The target is a DUF503 domain-containing protein: MRHRPLRLPGSQGRGRDRDLRRARDPTDVGHLHVALRLPACHSLKEKRALIKPILDGARRRYQVAAAEVGYQDKWQRAELGFAAVAGSARHVTDVLQSVERFVWSFPEVEVLETSSGFVDA

The starting binder is a nanobody, numbered sequentially along its chain: QVQLQESGGGLVQAGGSLRLSCAASGRTSSIGITGWFRQAPGKEREFVAAVKLSDGRTYNADSVKGRFTISRDNAKNTVSLQMNSLKPEDTAVYYCAAVERGYIFDDEADYWGQGTQVTVSS

Backbone model:
């Protein structure tokens, strides 16, 4: 086996206390937004080629919804959005932390800012 | 073809500091990301921190953010983990791990050190 699959270790997060209400009803759905800079990107075609493996990989590995949600017309900026559904707040948090590290690990992107939280029902 | 060797572990009182180092040898130019995992007795191995060797950008686990700082020295082929404000729950064997350029850093990394014990007494 010459190749290892694209996988990430367990997650790490952010200041959860600031983003989380005390979980009861909203434990089902969480969101993550990641703002990126793409410093070596020189066209929208090149940007989409960089972003697609990130979005597809997140969906496949972590069973999250994923999309580019901002800066679609900029070569060197992107905002990615992710959403996770699970039976517990801990599991949602662990999944989104794994996604955040997965995005960070791509060599072509700089993570400028992240934010996450739960969707109140 | 890459070998990793940790150093700097030991016993320290709560609130204290330690600095771990990971020295790489062999085909070190192929390494893209180096970082640390730890494993406490009876627990699964967990991610601690990682650094991209190309640009020095880092990622830390929530449980250590603000207390641990990972850094690289490409000229010496070393990555260091400065651990401040240590707590008893930081007690674990710390493992250096690395992946080649183009690979994501996870618990299936190809290159692992032997581990160094960190014990934080209360």
């Amino acid at each position: 086996m010459r190749h290892r699959p694209l996988r990430l270790p367990g997650s790490q997060g952010r200041g959860r206390d600031r983003d989380l209400r005390r979980a009861r009803d909203p434990t089902d759905v969480g969101h993550l937004h990641v703002a990126l800079r793409l410093p070596a990107c020189h066209s929208l075609k090149e940007k989409r080629a960089l972003i697609k493996p990130i979005l597809d990989g997140a969906r496949r590995r972590y069973q999250v919804a994923a999309a580019e949600v901002g800066y679609q017309d900029k070569w060197q900026r992107a905002e990615l959005g992710f959403a996770a559904v699970a039976g517990s707040a801990r599991h949602v948090t662990d999944v989104l932390q794994s996604v955040e590290r997965f995005v960070w690990s791509f060599p072509e992107v700089e993570v400028l800012e992240t934010s996450s939280g739960f969707v109140d029902a | 073809q890459v070998q990793l060797q940790e150093s700097g572990g030991g016993l320290v009182q709560a609130g204290g500091s330690l600095r771990l180092s990971c020295a790489a040898s062999g085909r070190t130019s192929s390494i893209g990301i180096t970082g640390w995992f730890r494993q406490a007795p009876g627990k699964e191995r967990e991610f601690v921190a990682a650094v991209k060797l190309s640009d020095g950008r880092t990622y830390n686990a929530d449980s250590v953010k603000g207390r641990f700082t990972i850094s690289r020295d490409n000229a010496k082929n070393t990555v260091s983990l400065q651990m401040n404000s240590l707590k008893p729950e930081d007690t674990a064997v710390y493992y250096c791990a690395a992946v080649e350029r183009g690979y994501i850093f996870d618990d299936e990394a190809d290159y692992w050190g032997q581990g160094t014990q960190v014990t934080v007494s209360s």

Every structure and binding effect described here is a computational prediction, not a measurement.

Q: True or false: with Tyr103Gly, Ile104Asp and Asp107Glu, the binder is predicted to bind less well than the starting sequence.

A: True, far less well, and no reliable pose emerges. Of these CDR3 residues, only Ile104 has steady contacts in the parent sequence, against target Arg61, Phe102 and Ser105. Putting a charge beside Phe102 may be costly, though the three mutations cannot be separated.

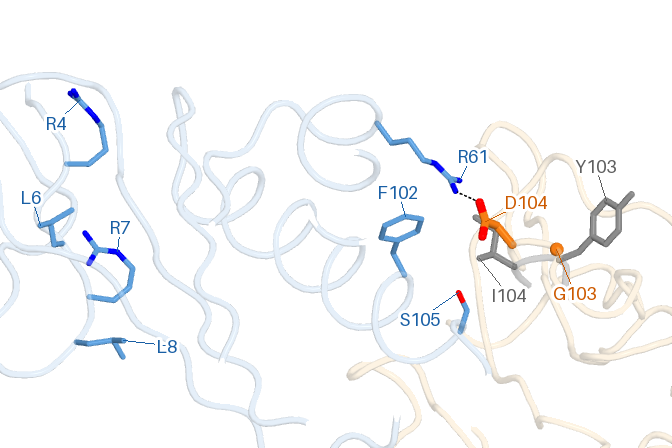
Ile104Asp and Tyr103Gly with target Arg61, Phe102 and Ser105; old side chains are gray, new ones orange and target residues blue. Dashes in these pictures mark polar contacts in a single prediction; some don't hold up in repeat predictions, and the text doesn't count them.

Q: Does Tyr59Val with Asp110Tyr improve predicted binding, or is it a liability?

A: It's a liability, leaving the binder's placement uncertain. In CDR2, Tyr59 hydrogen-bonds to target Glu100 and lies against Glu100, Arg101 and Trp104, while binder Asp110 has no steady contact. Valine may be too short to cover that helix surface.

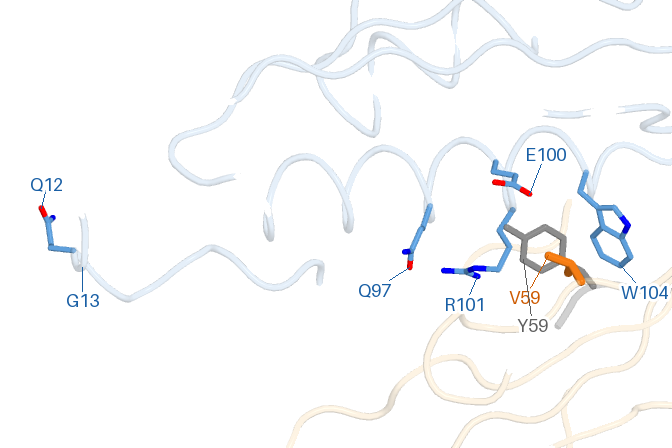
Tyr59Val with target Glu100, Arg101 and Trp104.

Q: Do Tyr59Phe, Asp106Pro and Asp110Thr reduce the binder's predicted affinity?

A: No, they leave it about as is, and the parent sequence stays. Phe59 keeps tyrosine's packing without the hydrogen bond, suggesting the hydroxyl is dispensable. The pose shifts: Pro106's backbone bonds to target Arg61, while binder Thr58 loses its bond to target Trp104 and Ile104 leaves target Ser105. Thr110 makes no lasting contact.

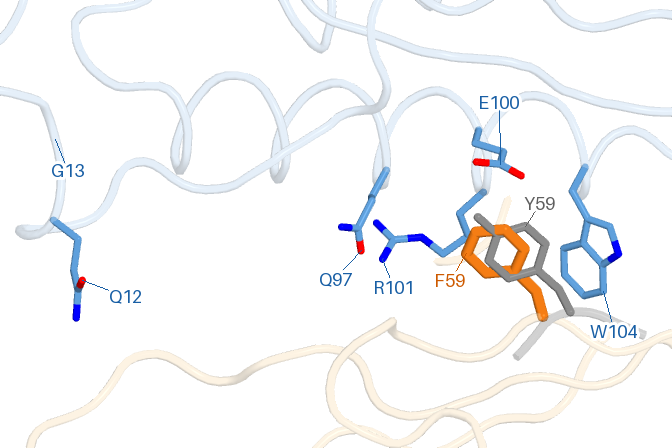
Tyr59Phe with target Glu100, Arg101 and Trp104.

Q: Rank Lys52Ile with Arg57Leu against the parent sequence: which is expected to bind more strongly?

A: The parent, by far; the variant finds no convincing pose. In CDR2, Lys52 hydrogen-bonds to the target backbone at Trp104, Phe106 and Val109, and Arg57 rests against target Glu110. Lysine's amine suits the carbonyls exposed where a helix ends, and isoleucine's inability to bond to them probably contributes.

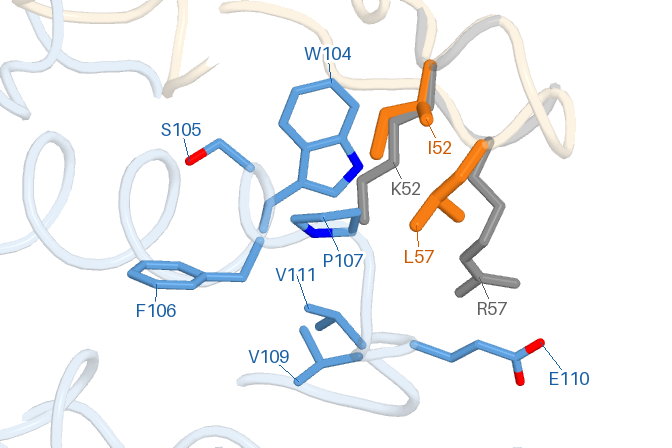
Lys52Ile and Arg57Leu, laid onto the parent's pose, with target Trp104, Phe106, Val109 and Glu110.

Q: True or false: Lys52Arg with Ile104Asp weakens modelled binding.

A: True, and the pose is unresolved. Arginine keeps the charge but may not fit lysine's backbone site, while aspartate again replaces a hydrophobic contact with target Phe102. Either could be responsible.

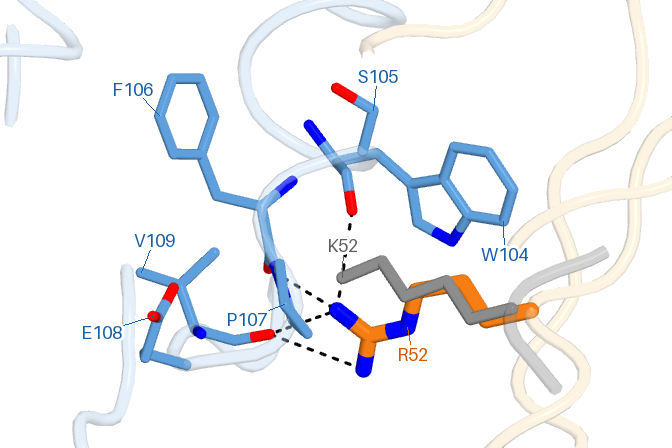
Lys52Arg with target Trp104, Phe106 and Val109.

Q: Does Ala50Ser with Asp110Leu help predicted binding, or hurt it?

A: It hurts greatly, and no dependable pose remains. Ala50 in CDR2 sits against target Trp104, where a polar hydroxyl may be unwelcome. Binder Asp110 has no steady contact, but an indirect effect is possible.

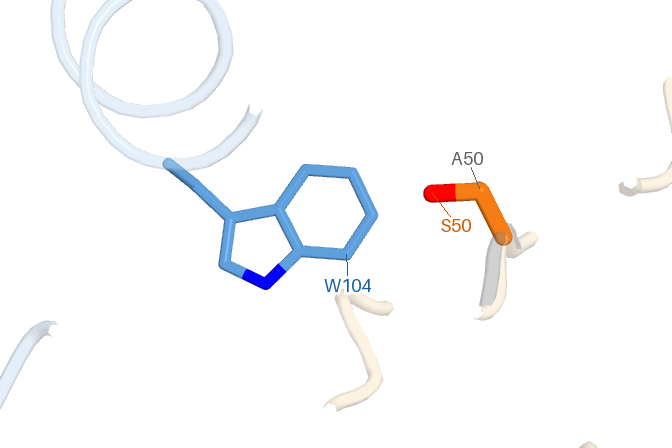
Ala50Ser, laid onto the parent's pose, with target Trp104.

Q: Do the binder mutations Gly32Tyr and Arg101Ser reduce computed affinity?

A: No, they raise it, and this variant becomes the parent sequence. In CDR1, Tyr32 reaches target Pro107, which glycine does not; binder position 101 has no steady contact before or after. The pose shifts, costing Lys52 its bond to target Val109 and Ile104 its contact with target Ser105. The new packing may help, but neither mutation is tested alone.

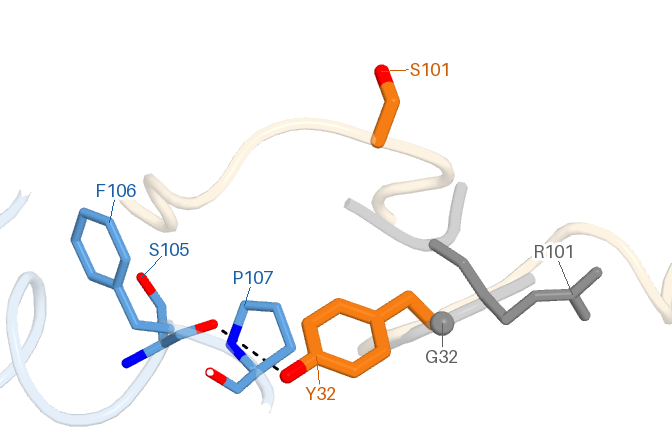
Gly32Tyr and Arg101Ser with target Ser105, Phe106 and Pro107.

Q: Rank Tyr32Lys with Tyr59Ile against the parent sequence: which is predicted to bind more strongly?

A: Neither; they look equivalent, so the parent stays. Lys32 gives up target Pro107, while Ile59 loses the hydrogen bond but still covers target Glu100, Arg101 and Trp104. Binder Asp62 gains packing against target Gln97. Position 59 apparently can manage with hydrophobic bulk and no ring.

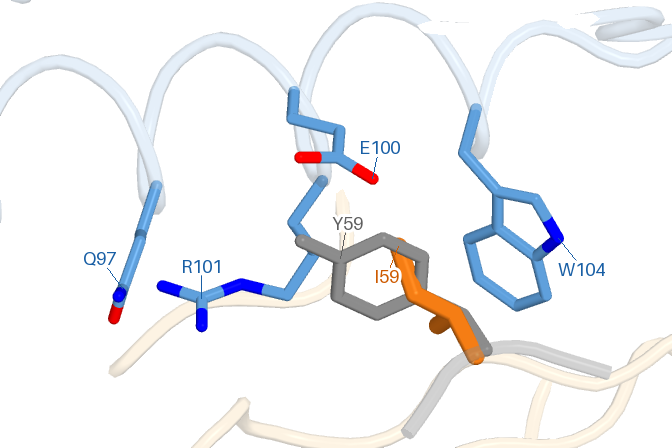
Tyr59Ile with target Gln97, Glu100, Arg101 and Trp104.

Q: True or false: with Lys52Gln and Asp106Lys, predicted binding falls below the parent's.

A: True, far below, with no trustworthy pose. Glutamine removes the charged amine bonded to the backbone of target Trp104 and Phe106. In this parent, binder Asp106 also forms a salt bridge with target Arg61, which lysine would tend to repel. Both losses may matter.

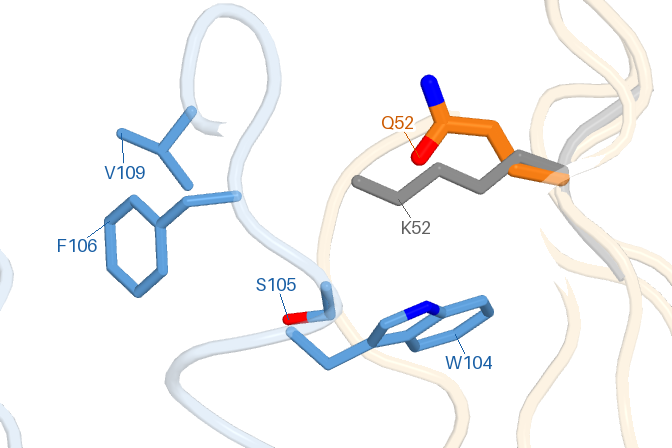
Lys52Gln, laid onto the parent's pose, with target Trp104 and Phe106.

Q: Does Tyr32Trp with Ala50Leu improve modelled binding, or is it a liability?

A: It's a severe liability, and the binder cannot be placed reliably. Both mutations enlarge residues already touching the target, Tyr32 at Pro107 and Ala50 at Trp104. Leucine crowding Trp104 is plausible, though Trp32 may share the blame.

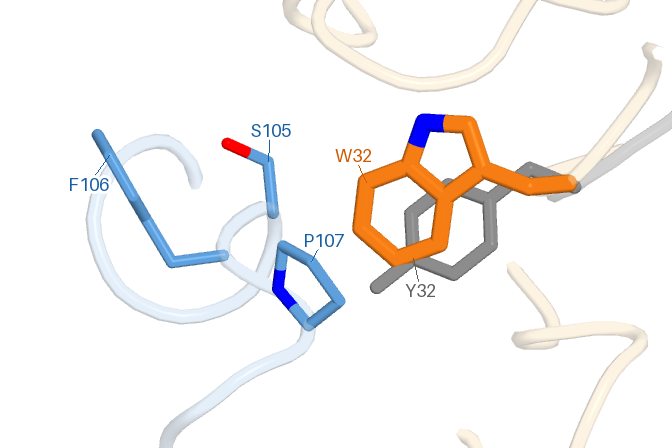
Tyr32Trp with target Ser105, Phe106 and Pro107.

Q: Do Ile33Val, Phe105Tyr and Glu108Arg reduce the binder's expected affinity?

A: Yes, they reduce it. The shorter Val33 keeps target Trp104 but loses Ser105. Tyr105 trades a backbone hydrogen bond to target Arg101 for packing against target Arg61. That arginine loses its salt bridges with binder Glu108 and Asp106 and its contact with Ile104, so the charge reversal is a reasonable suspect.

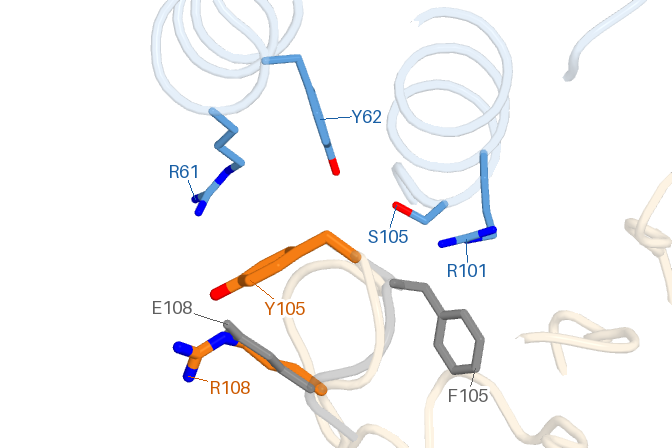
Phe105Tyr and Glu108Arg with target Arg61, Tyr62, Arg101 and Ser105.

Q: Which is predicted to bind more strongly, the parent sequence or a variant with Arg57Trp and Ile104Tyr?

A: Neither; they are about level, and the parent is kept. In a shifted pose, Trp57 retains target Glu110 and adds Val109, while Tyr104 meets target Arg61 and Phe102 as isoleucine does. Both sites seem to have room for a ring.

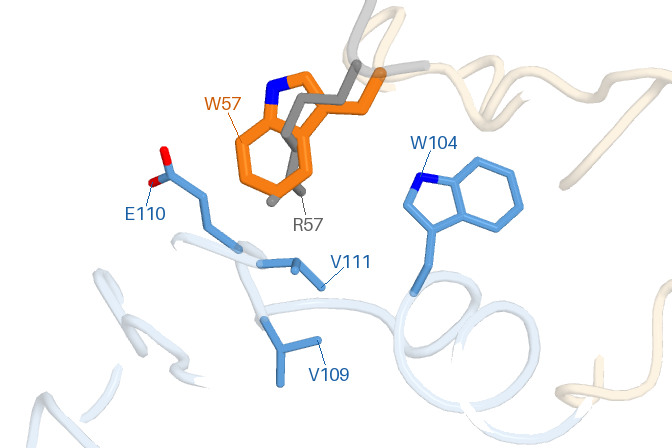
Arg57Trp with target Val109 and Glu110.

Q: True or false: with Val51Thr and Tyr59Glu, the binder is expected to bind less well.

A: True. Position 51 only grazes target Trp104 either way. Glu59 still touches Trp104 but loses tyrosine's other contacts and brings a negative charge close to target Glu100, making it the likelier cause.

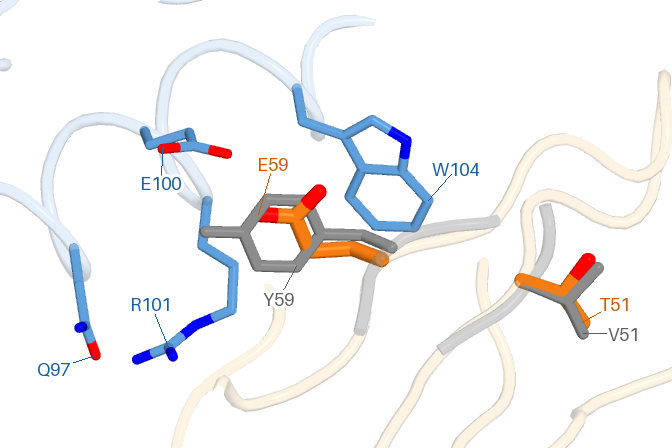
Tyr59Glu and Val51Thr with target Glu100, Arg101 and Trp104.

Q: Does Ile31Leu with Tyr103Gly improve predicted binding, or is it a liability?

A: It improves it, giving a new parent sequence. The contacts do not explain why: position 31 has no steady contact either way, and Gly103 loses tyrosine's packing against target Phe106 and Pro107 and its backbone bond to Ser105. The pose shifts, so glycine's flexibility may let CDR3 settle differently.

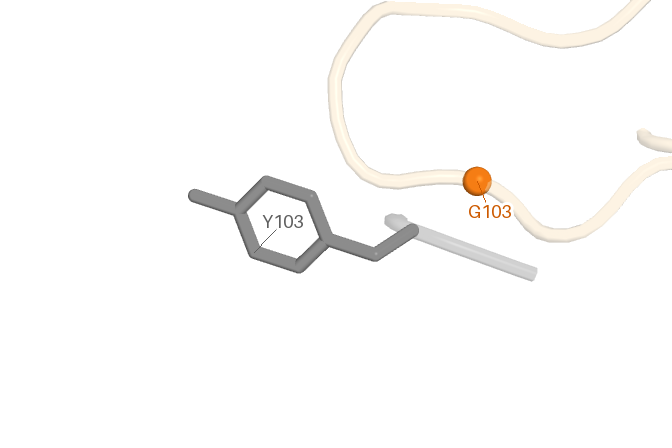
Tyr103Gly, with the old binder laid onto the new pose and no target residue near enough to draw.

Q: Do Lys52Asp and Phe105Tyr reduce computed affinity?

A: Yes, sharply, leaving no credible pose. Aspartate cannot donate Lys52's hydrogen bonds to the backbone of target Trp104 and Phe106, and probably repels those carbonyls. Changing Phe105, whose backbone bonds to target Arg101, may add to the loss.

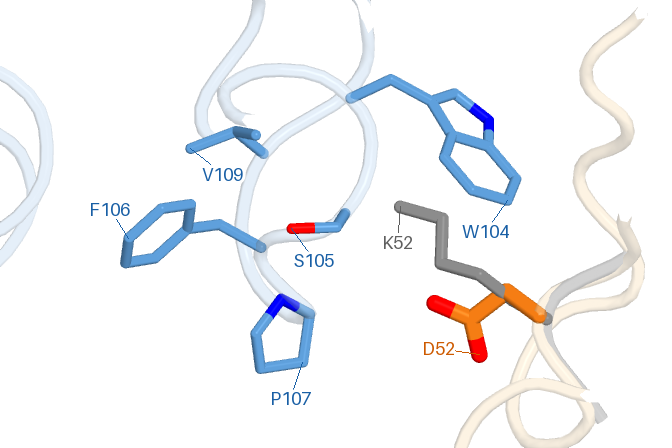
Lys52Asp, laid onto the parent's pose, with target Trp104 and Phe106.

Q: Rank Ala50Val with Arg57His against the parent sequence: which is modelled to bind more strongly?

A: The parent. Val50 still meets target Trp104, but the pose shifts. His57 merely brushes Trp104 and loses arginine's salt bridge to target Glu110. That loss, or valine's bulk, may outweigh removing a positive charge near target Arg37.

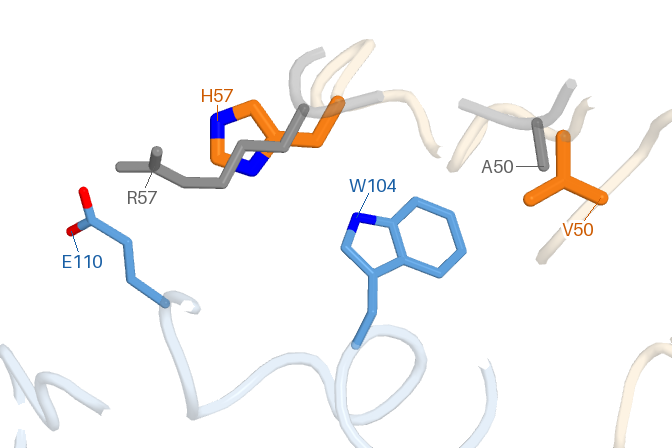
Arg57His and Ala50Val with target Trp104 and Glu110.

Q: True or false: with Tyr32Leu, Thr58Val and Asp106Asn, predicted binding falls short of the parent's.

A: False; it is predicted to bind better, and all three mutations are kept. Leu32 holds on to target Pro107, Val58 loses a backbone bond to target Trp104, and Asn106 drops a glancing contact with target Arg101. As the pose shifts, Ile33 gains target Pro107 and Lys52 regains the target Val109 backbone. These gains may offset binder Asp55 nearing target Glu110, Ile104 leaving target Arg61 and Phe102, and Phe105 losing its bond to target Arg101. No single mutation can be credited.

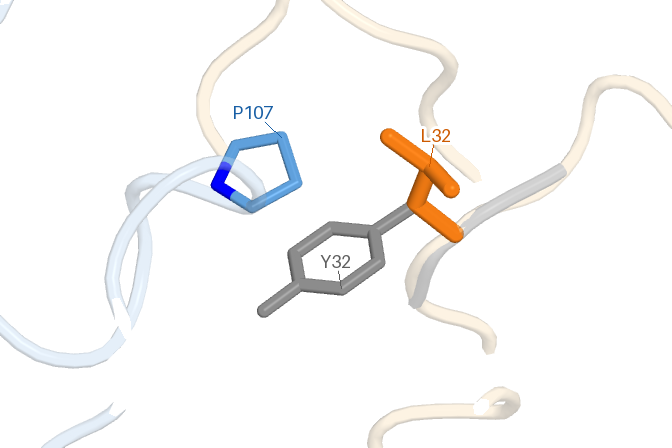
Tyr32Leu with target Pro107, the old binder laid onto the new pose.

This variant is the best overall, predicted to bind far better than the start, with moderate confidence in its interface. It carries Ile31Leu, Gly32Leu, Thr58Val, Arg101Ser, Tyr103Gly and Asp106Asn: QVQLQESGGGLVQAGGSLRLSCAASGRTSSLLITGWFRQAPGKEREFVAAVKLSDGRVYNADSVKGRFTISRDNAKNTVSLQMNSLKPEDTAVYYCAAVESGGIFNDEADYWGQGTQVTVSS

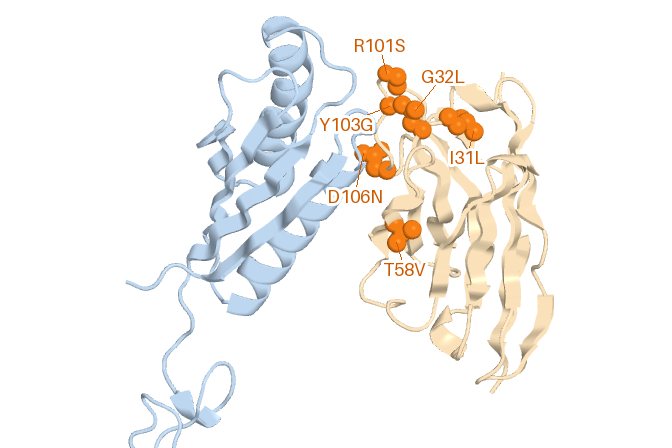
The final complex, with the target pale blue, the binder pale orange and side chains that differ from the start as orange spheres.

The predictions favor a binder that surrounds target Trp104 and grips the end of its helix. That means lysine at binder position 52 for the exposed backbone, a small alanine at 50, isoleucine at 33, and a bulky, largely hydrophobic residue at 59 across target Glu100, Arg101 and Trp104. At the edges of the best design, Leu32 covers target Pro107, framework Phe47 meets target Arg101, and Arg57 pairs with target Glu110, though tryptophan appears tolerated at 57. In CDR3, Ser101 and Gly102 hydrogen-bond to target Glu108, a hydrophobic Ile104 lies against target Ser105 and Phe106, and Phe105's backbone bonds to target Ser105.

The predictions disfavor replacing Lys52, making position 50 larger or polar, and placing an acid at binder position 59 or 104. Because every variant combines mutations, each of these preferences remains an inference.